The target is a ProQ/FinO family protein from Gammaproteobacteria.

Target sequence: MTEIIIKKRKTLSLNRTPKSEETPKKVKPVTPPVPPQISKEEKELNVKHCIEQGTKEKQQRFKACRSWLFSKWPEIFDKKNVRPLALGIYREIQEAHAKDGGEETLGFGSVVPIKRNLAKWCGHGDYLKALVEVDAKRYNLQGDAVGEVTEAQRNEALSALSRRKIEVAQRPD

Starting binder sequence: QREFERKYADLLNAFVQSMAEGRRDGYSPGDLQDQEDNLVAFMASQMESEDLPSLRRFLRRWRAQ

Co-folded model of the target and the binder:
């Protein structure tokens, strides 16, 4: 809040106000046709840089959310013990996000970062393999078994593993 | 089908929004496919088994657009 980024950007409008567009009623020459002559290659690089910066910010929010999930529920988001998740767990995680102070405290929103993390977790081969285990159960955020994986869900997970060419151990004897 | 889309609106809207964002962000075709696969696995994992055929129908329509 402090001053300002300002210093250079606000450098005074030495040049006539950084942002004075009050309404260019129809005046085209608001921008002098001046050179900085931006070549087509330079314009393309500028666009790419903006896209890369936006992607970096999304990745930072994704990683912050991942760290929060793994810290908040380490027994559930445990790569060495992957278990199917309860139906509705996405909404429970959103409620915990709000209780932990929301986006202003945590640094990421409650919809996209959580959904992307859950998609990455649930799409991983180890999660899909957990769904196909015999007698697989579904676990809530507290680690309690609260449901079962149905045969239809198991078959759906088998299809996903097959499309990704992930080998599944044959039926355990 | 209208009832399915109402019941799972949060999941389905998030899917459509995430795929649209990936296209706007210039994801490669392979990255878009990986994102779709992950989101589909997540949605299927969070839906009741009797709703899975409706999910498949929704995906067929979405892919045909």
């Amino acid at each position: 809040m402090t001053e300002i980024i300002i210093k250079k950007r606000k450098t005074l409008s030495l040049n006539r106000t950084p942002k004075s567009e009050e309404t260019p009623k129809k005046v085209k020459p608001v921008t002098p046709p001046v050179p900085p002559q931006i070549s087509k290659e330079e314009k393309e690089l500028n666009v790419k840089h903006c896209i890369e910066q936006g992607t970096k910010e999304k990745q930072q929010r994704f990683k912050a959310c991942r760290s929060w999930l793994f810290s908040k529920w380490p027994e559930i988001f445990d790569k060495k013990n992957v278990r199917p998740l309860a139906l509705g767990i996405y909404r429970e995680i959103q409620e915990a996000h709000a209780k932990d102070g929301g986006e202003e405290t945590l640094g990421f929103g409650s919809v996209v970062p959580i959904k992307r993390n859950l998609a990455k977790w649930c799409g991983h081969g180890d999660y899909l393999k957990a769904l196909v285990e015999v007698d697989a159960k579904r676990y809530n955020l507290q680690g309690d078994a609260v449901g079962e994986v149905t045969e239809a869900q198991r078959n759906e997970a088998l299809s996903a593993l097959s499309r990704r060419k992930i080998e599944v151990a044959q039926r355990p004897d | 089908q209208r009832e399915f889309e109402r019941k799972y609106a949060d999941l389905l809207n998030a899917f459509v929004q995430s795929m649209a964002e990936g296209r706007r962000d210039g994801y490669s075709p392979g990255d878009l496919q990986d994102q779709e696969d992950n989101l589909v696995a997540f949605m299927a994992s969070q839906m009741e088994s009797e709703d899975l055929p409706s999910l498949r129908r929704f995906l067929r329509r979405w892919r045909a657009q």

All structures and binding effects described here are computed predictions, not experimental measurements.

## Round 1: F42H

F42H sharply reduces predicted binding. In the parent, here the starting design, F42 on helix 2 nestles against target Y90, K115, L118, A119 and C122. With histidine, the binder has no reliable placement, probably because a polar ring suits this largely nonpolar patch poorly.

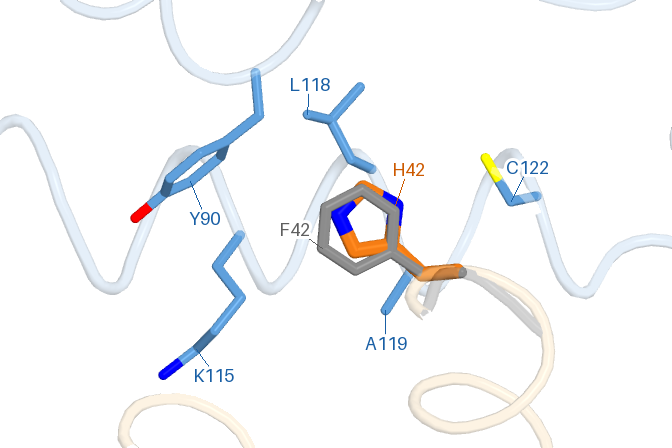
F42H overlaid on the parent's pose, with the old side chain gray, the new one orange, and target Y90, K115, L118, A119 and C122 blue. In every panel, a dashed line is a polar contact in that particular model; a bond that most other predictions lack is treated as absent in the text.

## Round 2: A14G/D37E/E48R/R56H

With A14G/D37E/E48R/R56H, predicted binding is greatly reduced, and no convincing complex forms. The parent's A14 rests on target K115, and its R56 forms a salt bridge with target E156. Glycine may loosen helix 1 and mostly neutral histidine may lose the bridge, but neither effect is isolated.

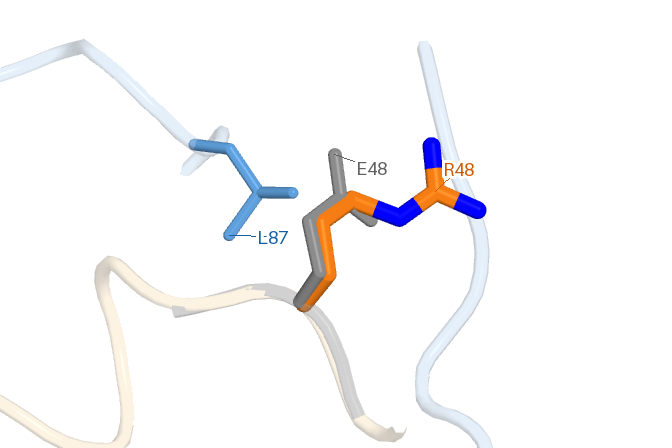
E48R overlaid on the parent's pose, beside target L87.

## Round 3: N38A/L39S/F42M/S49A

N38A/L39S/F42M/S49A leaves predicted binding essentially unchanged, so the parent stays. Binder position 38 loses its hydrogen bond to target R164, while S39 gains one to target K115. M42 keeps most of phenylalanine's packing, and A49 only grazes target T150. Gains and losses may cancel.

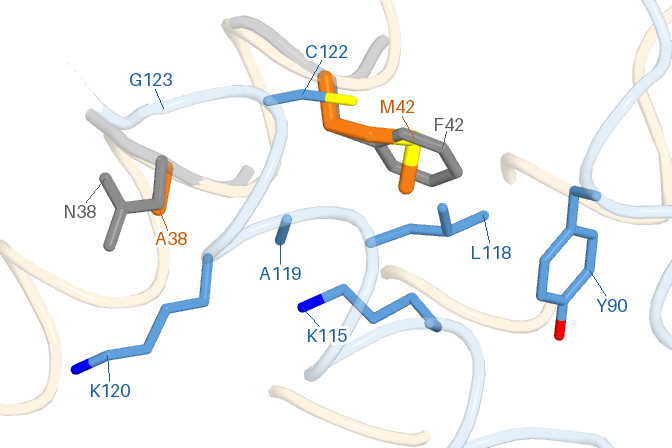
F42M and N38A near target K115, L118, A119 and C122.

## Round 4: A14P/D25H/Q46M/M47Q

For A14P/D25H/Q46M/M47Q, predicted binding is heavily reduced and the pose uncertain. There are several suspects: proline tends to break helices, D25H removes the charge paired with target K58, and methionine cannot reproduce Q46's hydrogen bonds to the target backbone at A86, G88 and I89.

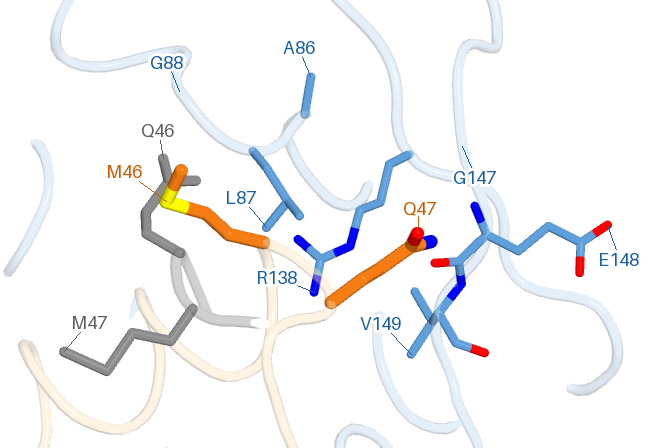
Q46M and M47Q overlaid on the parent's pose, near target A86, L87, G88 and R138.

## Round 5: L39V/F42Y/A44N/Q46L

L39V/F42Y/A44N/Q46L, all on helix 2, strongly reduces predicted binding and leaves no dependable pose. Tyrosine brings a hydroxyl to the patch around target L118, while leucine removes the amide that holds the target's loop. Either could hurt, as could the accompanying substitutions.

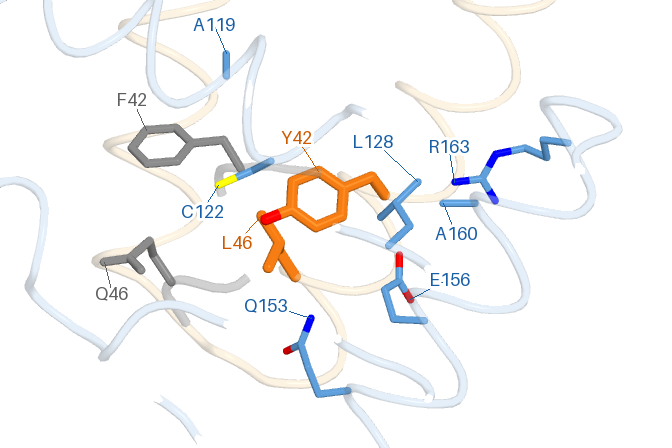
F42Y and Q46L overlaid on the parent's pose, with target residues including A119, C122 and Q153.

## Round 6: D37Q

D37Q improves predicted binding and becomes the new parent. On helix 2, aspartate only brushes target R164, whereas glutamine lies against it and makes a backbone hydrogen bond. The longer, neutral side chain seems to fit better here, despite giving up a complementary charge.

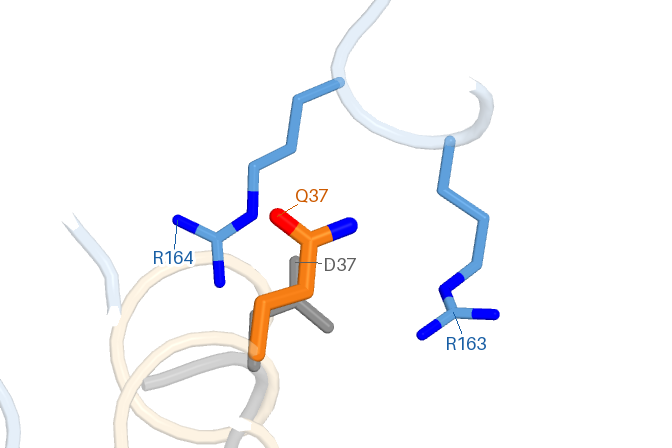
D37Q beside target R163 and R164.

## Round 7: F42M

Adding F42M improves predicted binding, and it is carried forward. Methionine lets go of target Y90 but retains K115, L118, A119 and C122. Elsewhere, binder K7 and Q17 pick up target R91 and V112, respectively. A flexible nonpolar chain may let the helices settle more comfortably than a rigid ring does.

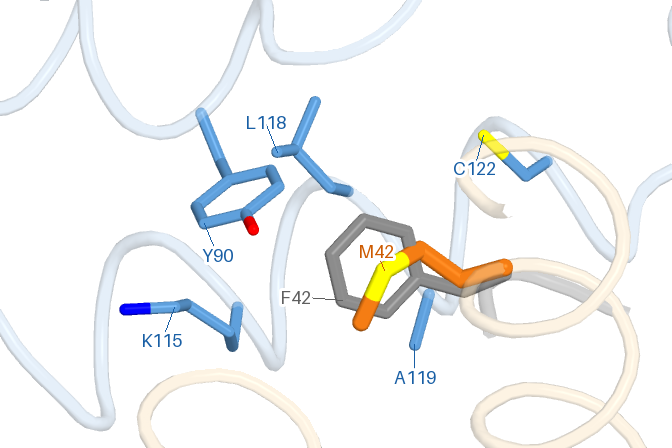
F42M among target Y90, K115, L118, A119 and C122.

## Round 8: A14D/A41Q/S49N/R56Q

After A14D/A41Q/S49N/R56Q, predicted binding is severely reduced, with no trustworthy pose. Replacing the small alanines could crowd target K115 and C122. The set also alters the serine bonded to target T150 and removes the charge facing target E156, so the cause is unresolved.

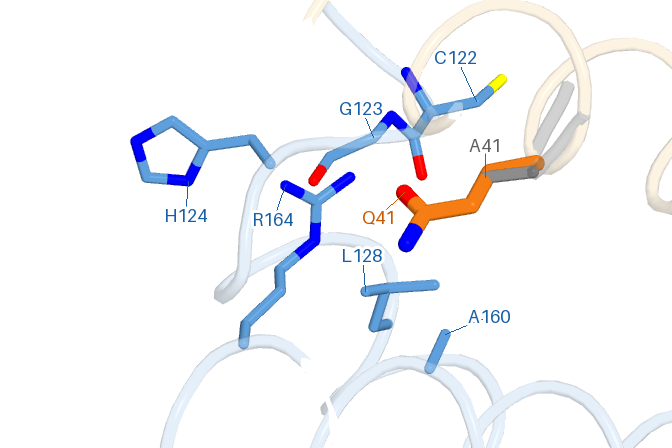
A41Q overlaid on the parent's pose, near target C122, G123 and L128.

## Round 9: D34R

Predicted binding is about unchanged by D34R, which is not kept. Reversing this helix 2 charge breaks a salt bridge with target R171, and the new arginine finds no lasting partner. That bridge apparently contributes little.

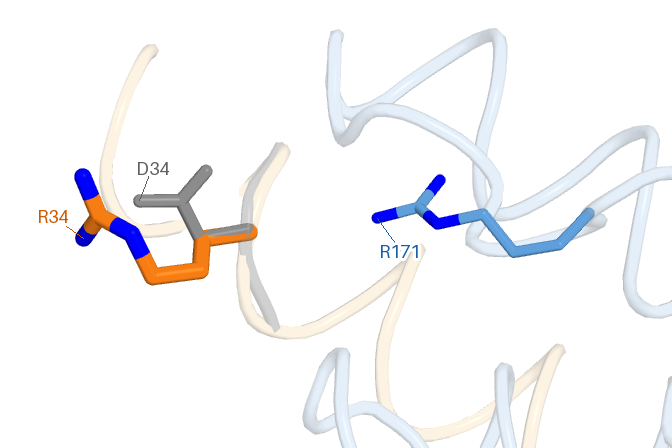
D34R and target R171.

## Round 10: D10H/Y27F/A41S/A44V

D10H/Y27F/A41S/A44V greatly reduces predicted binding, and the binder cannot be placed with confidence. The parent's A44 sits against target E156, while the other replaced residues touch the target only lightly. Branched valine may fit helix 2 poorly, but the contacts offer no clear explanation.

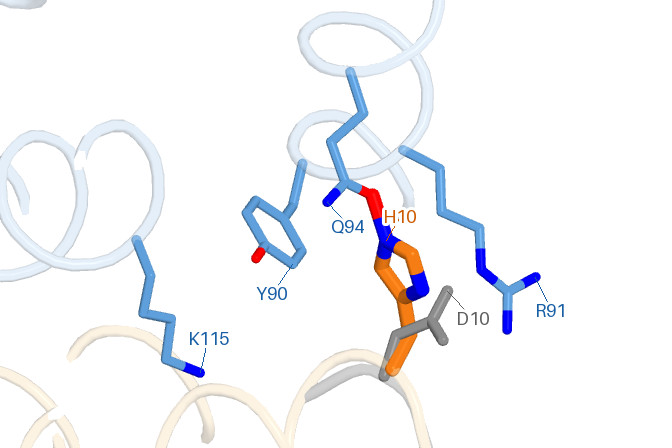
D10H near target Y90, R91, Q94 and K115.

## Round 11: S18G/D25S/D34I/L39V

S18G/D25S/D34I/L39V brings a large reduction in predicted binding and an unreliable pose. It removes the acids paired with target K58 and R171 and puts glycine in helix 1. Since round 9 tolerates losing the R171 bridge, the other changes look more suspect.

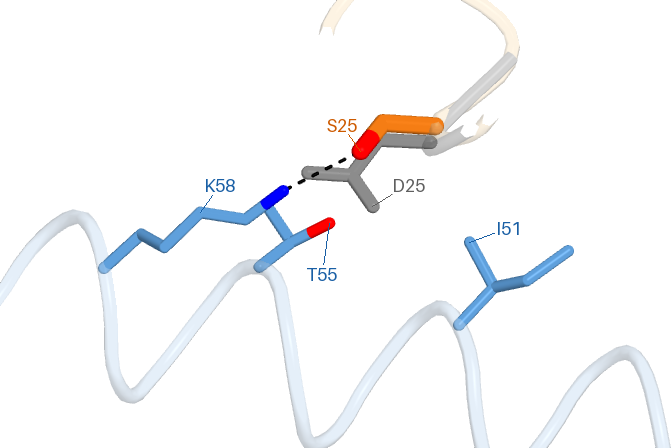
D25S near target I51, T55 and K58.

## Round 12: L39S

On its own, L39S reduces predicted binding. This helix 2 position trades packing against target A119 for a hydrogen bond to target K115, while binder S45 and Q46 lose contacts with target Y127 and L87. In this parent, the new bond seems not to repay those losses.

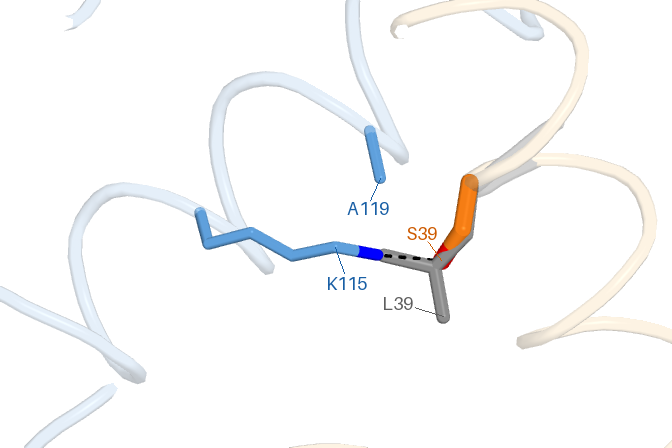
L39S with target K115 and A119.

## Round 13: Q17H/Y27E/N38W/L39I

Predicted binding is sharply reduced by Q17H/Y27E/N38W/L39I. The binder adopts a different pose, with W38 lying against target G125, L128, A160, L161 and R164, and I39 making no persistent contact. Tryptophan's bulk may drive the shift, though it is not tested alone.

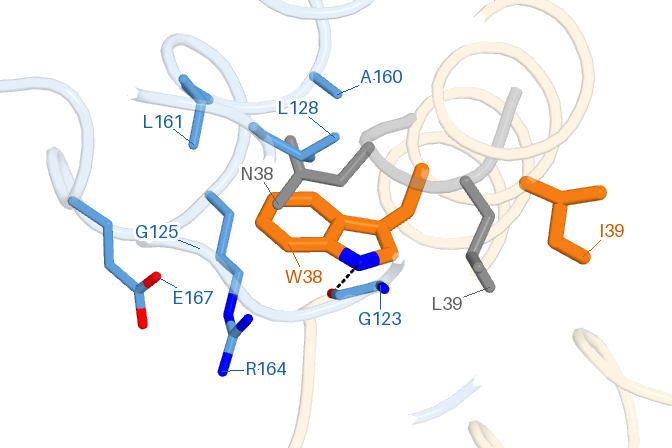
N38W and L39I, with the parent overlaid on the new pose, near target G123, L128, L161 and R164.

## Round 14: L11M

L11M reduces predicted binding by a wide margin. Leucine on helix 1 leans on target Y90 and K115, but methionine merely skims K115, and binder K7 and Q17 lose their holds on target R91 and V112. Leucine's branched shape may help seat the helix.

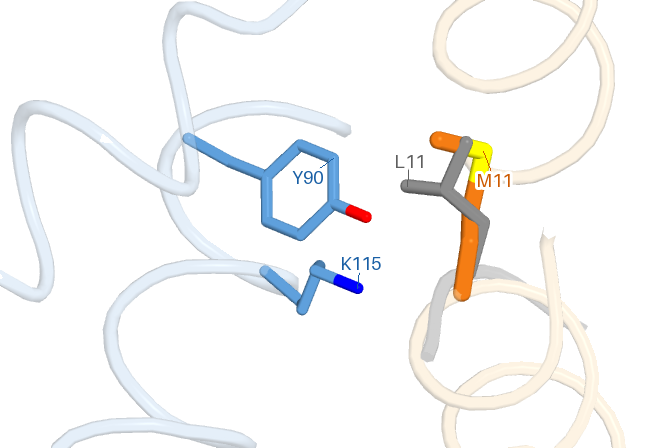
L11M beside target Y90 and K115.

## Round 15: Q17L/G22S/Q37D/L39S

With Q17L/G22S/Q37D/L39S, predicted binding is improved, and this becomes the parent. S22 gains a hydrogen bond to target R116, while S39 and the binder's existing S18 both bond to target K115. L17 makes only glancing contact. Position 37 reverts to aspartate, exchanging the parent's hydrogen bond with target E167 for a backbone one with R164.

L39S hurts alone, and Q37D undoes an earlier gain, so context appears to matter. The serines may work together, but no single substitution can be credited.

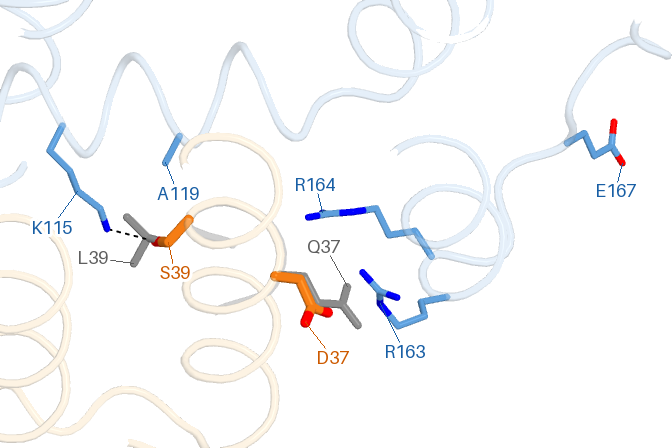
Q37D and L39S with target K115, A119, R163, R164 and E167.

## Round 16: M42Y

M42Y greatly reduces predicted binding, leaving no credible pose. Methionine fits against target K115, L118, A119 and C122. Because phenylalanine is accommodated there earlier, tyrosine's hydroxyl is a likelier problem than its ring.

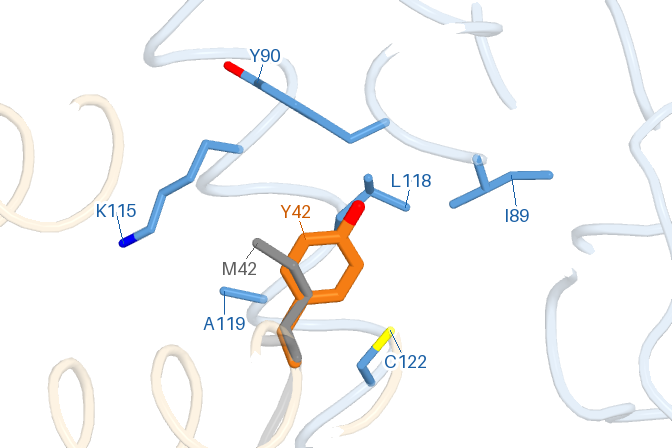
M42Y overlaid on the parent's pose, near target Y90, K115, L118, A119 and C122.

## Round 17: L11A/S18T/N38D/Q46W

For L11A/S18T/N38D/Q46W, predicted binding is heavily reduced and docking is uncertain. Alanine shortens the side chain resting on target Y90, and tryptophan puts a bulky ring where glutamine bonds to the target's loop. The other substitutions could disturb hydrogen bonds to target K115 and R164.

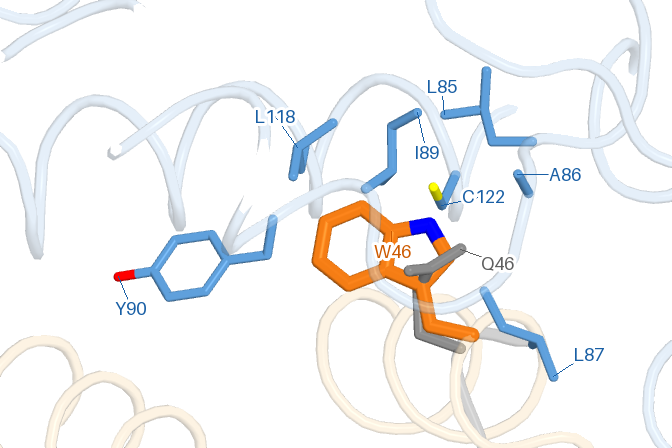
Q46W overlaid on the parent's pose, near target L85, A86, L87 and I89.

## Round 18: Q46L

Q46L alone strongly reduces predicted binding, with no well-defined complex. Leucine is similar in size to glutamine, but its side chain cannot hydrogen bond to the backbone of target A86, G88 and I89. Losing this anchor may also contribute in rounds 4, 5 and 17.

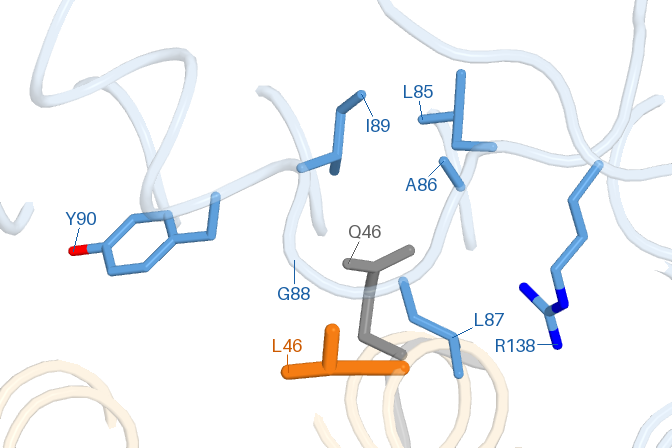
Q46L overlaid on the parent's pose, near target A86, L87, G88 and I89.

## Round 19: A41L

A41L leaves predicted binding roughly unchanged, and the parent is retained. Alanine on helix 2 hardly reaches the target, whereas leucine settles against target L128 and A160. There appears to be room here, but little reward for filling it.

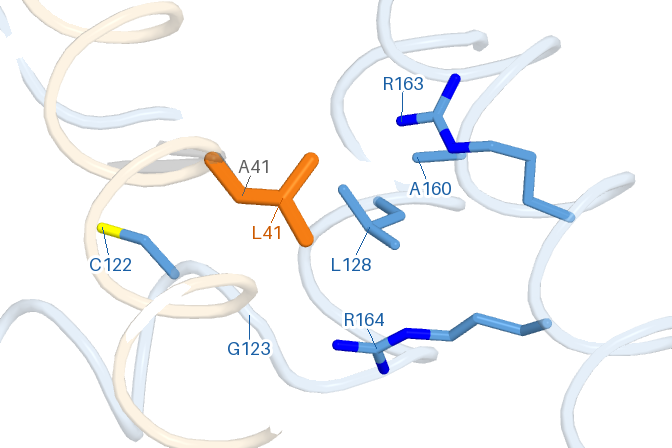
A41L near target C122, L128, A160 and R164.

## What this target wants

The best design comes from round 15 and carries Q17L/G22S/L39S/F42M relative to the start. Its predicted binding is greatly improved overall, and its interface is modelled with confidence.

Final binder sequence: QREFERKYADLLNAFVLSMAESRRDGYSPGDLQDQEDNSVAMMASQMESEDLPSLRRFLRRWRAQ

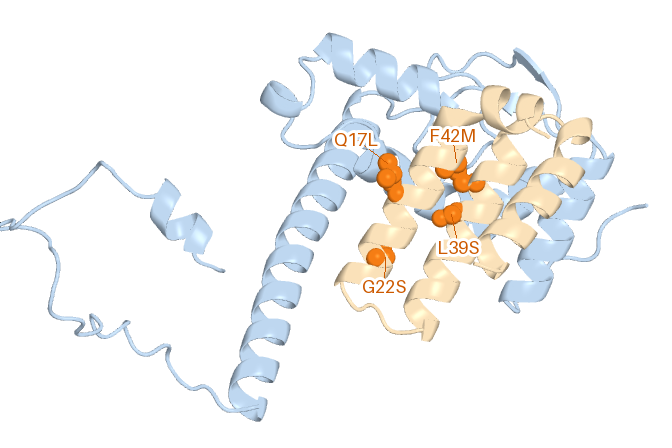
The final complex, with the target pale blue, the binder pale orange and side chains that differ from the start as orange spheres.

The predictions favor a binder anchored through helix 2. Position 42 needs a nonpolar side chain against target L118, A119 and C122, with methionine preferred to phenylalanine. Position 46 favors glutamine, whose amide meets the backbone of the target's loop. On helix 1, leucine at 11 suits target Y90.

Around these anchors, the best model places serines at 18, 22 and 39 to meet target K115 and R116, although serine at 39 is unfavorable when introduced alone. It also keeps salt bridges from binder D25 and R56 to target K58 and E156, neither tested in isolation. Position 34 tolerates arginine, and 41 tolerates leucine.

The predictions argue against histidine or tyrosine at 42, methionine at 11 and losing the amide at 46. More tentatively, since these appear only in combinations, they disfavor glycine or proline at 14, glycine at 18 and tryptophan at 38.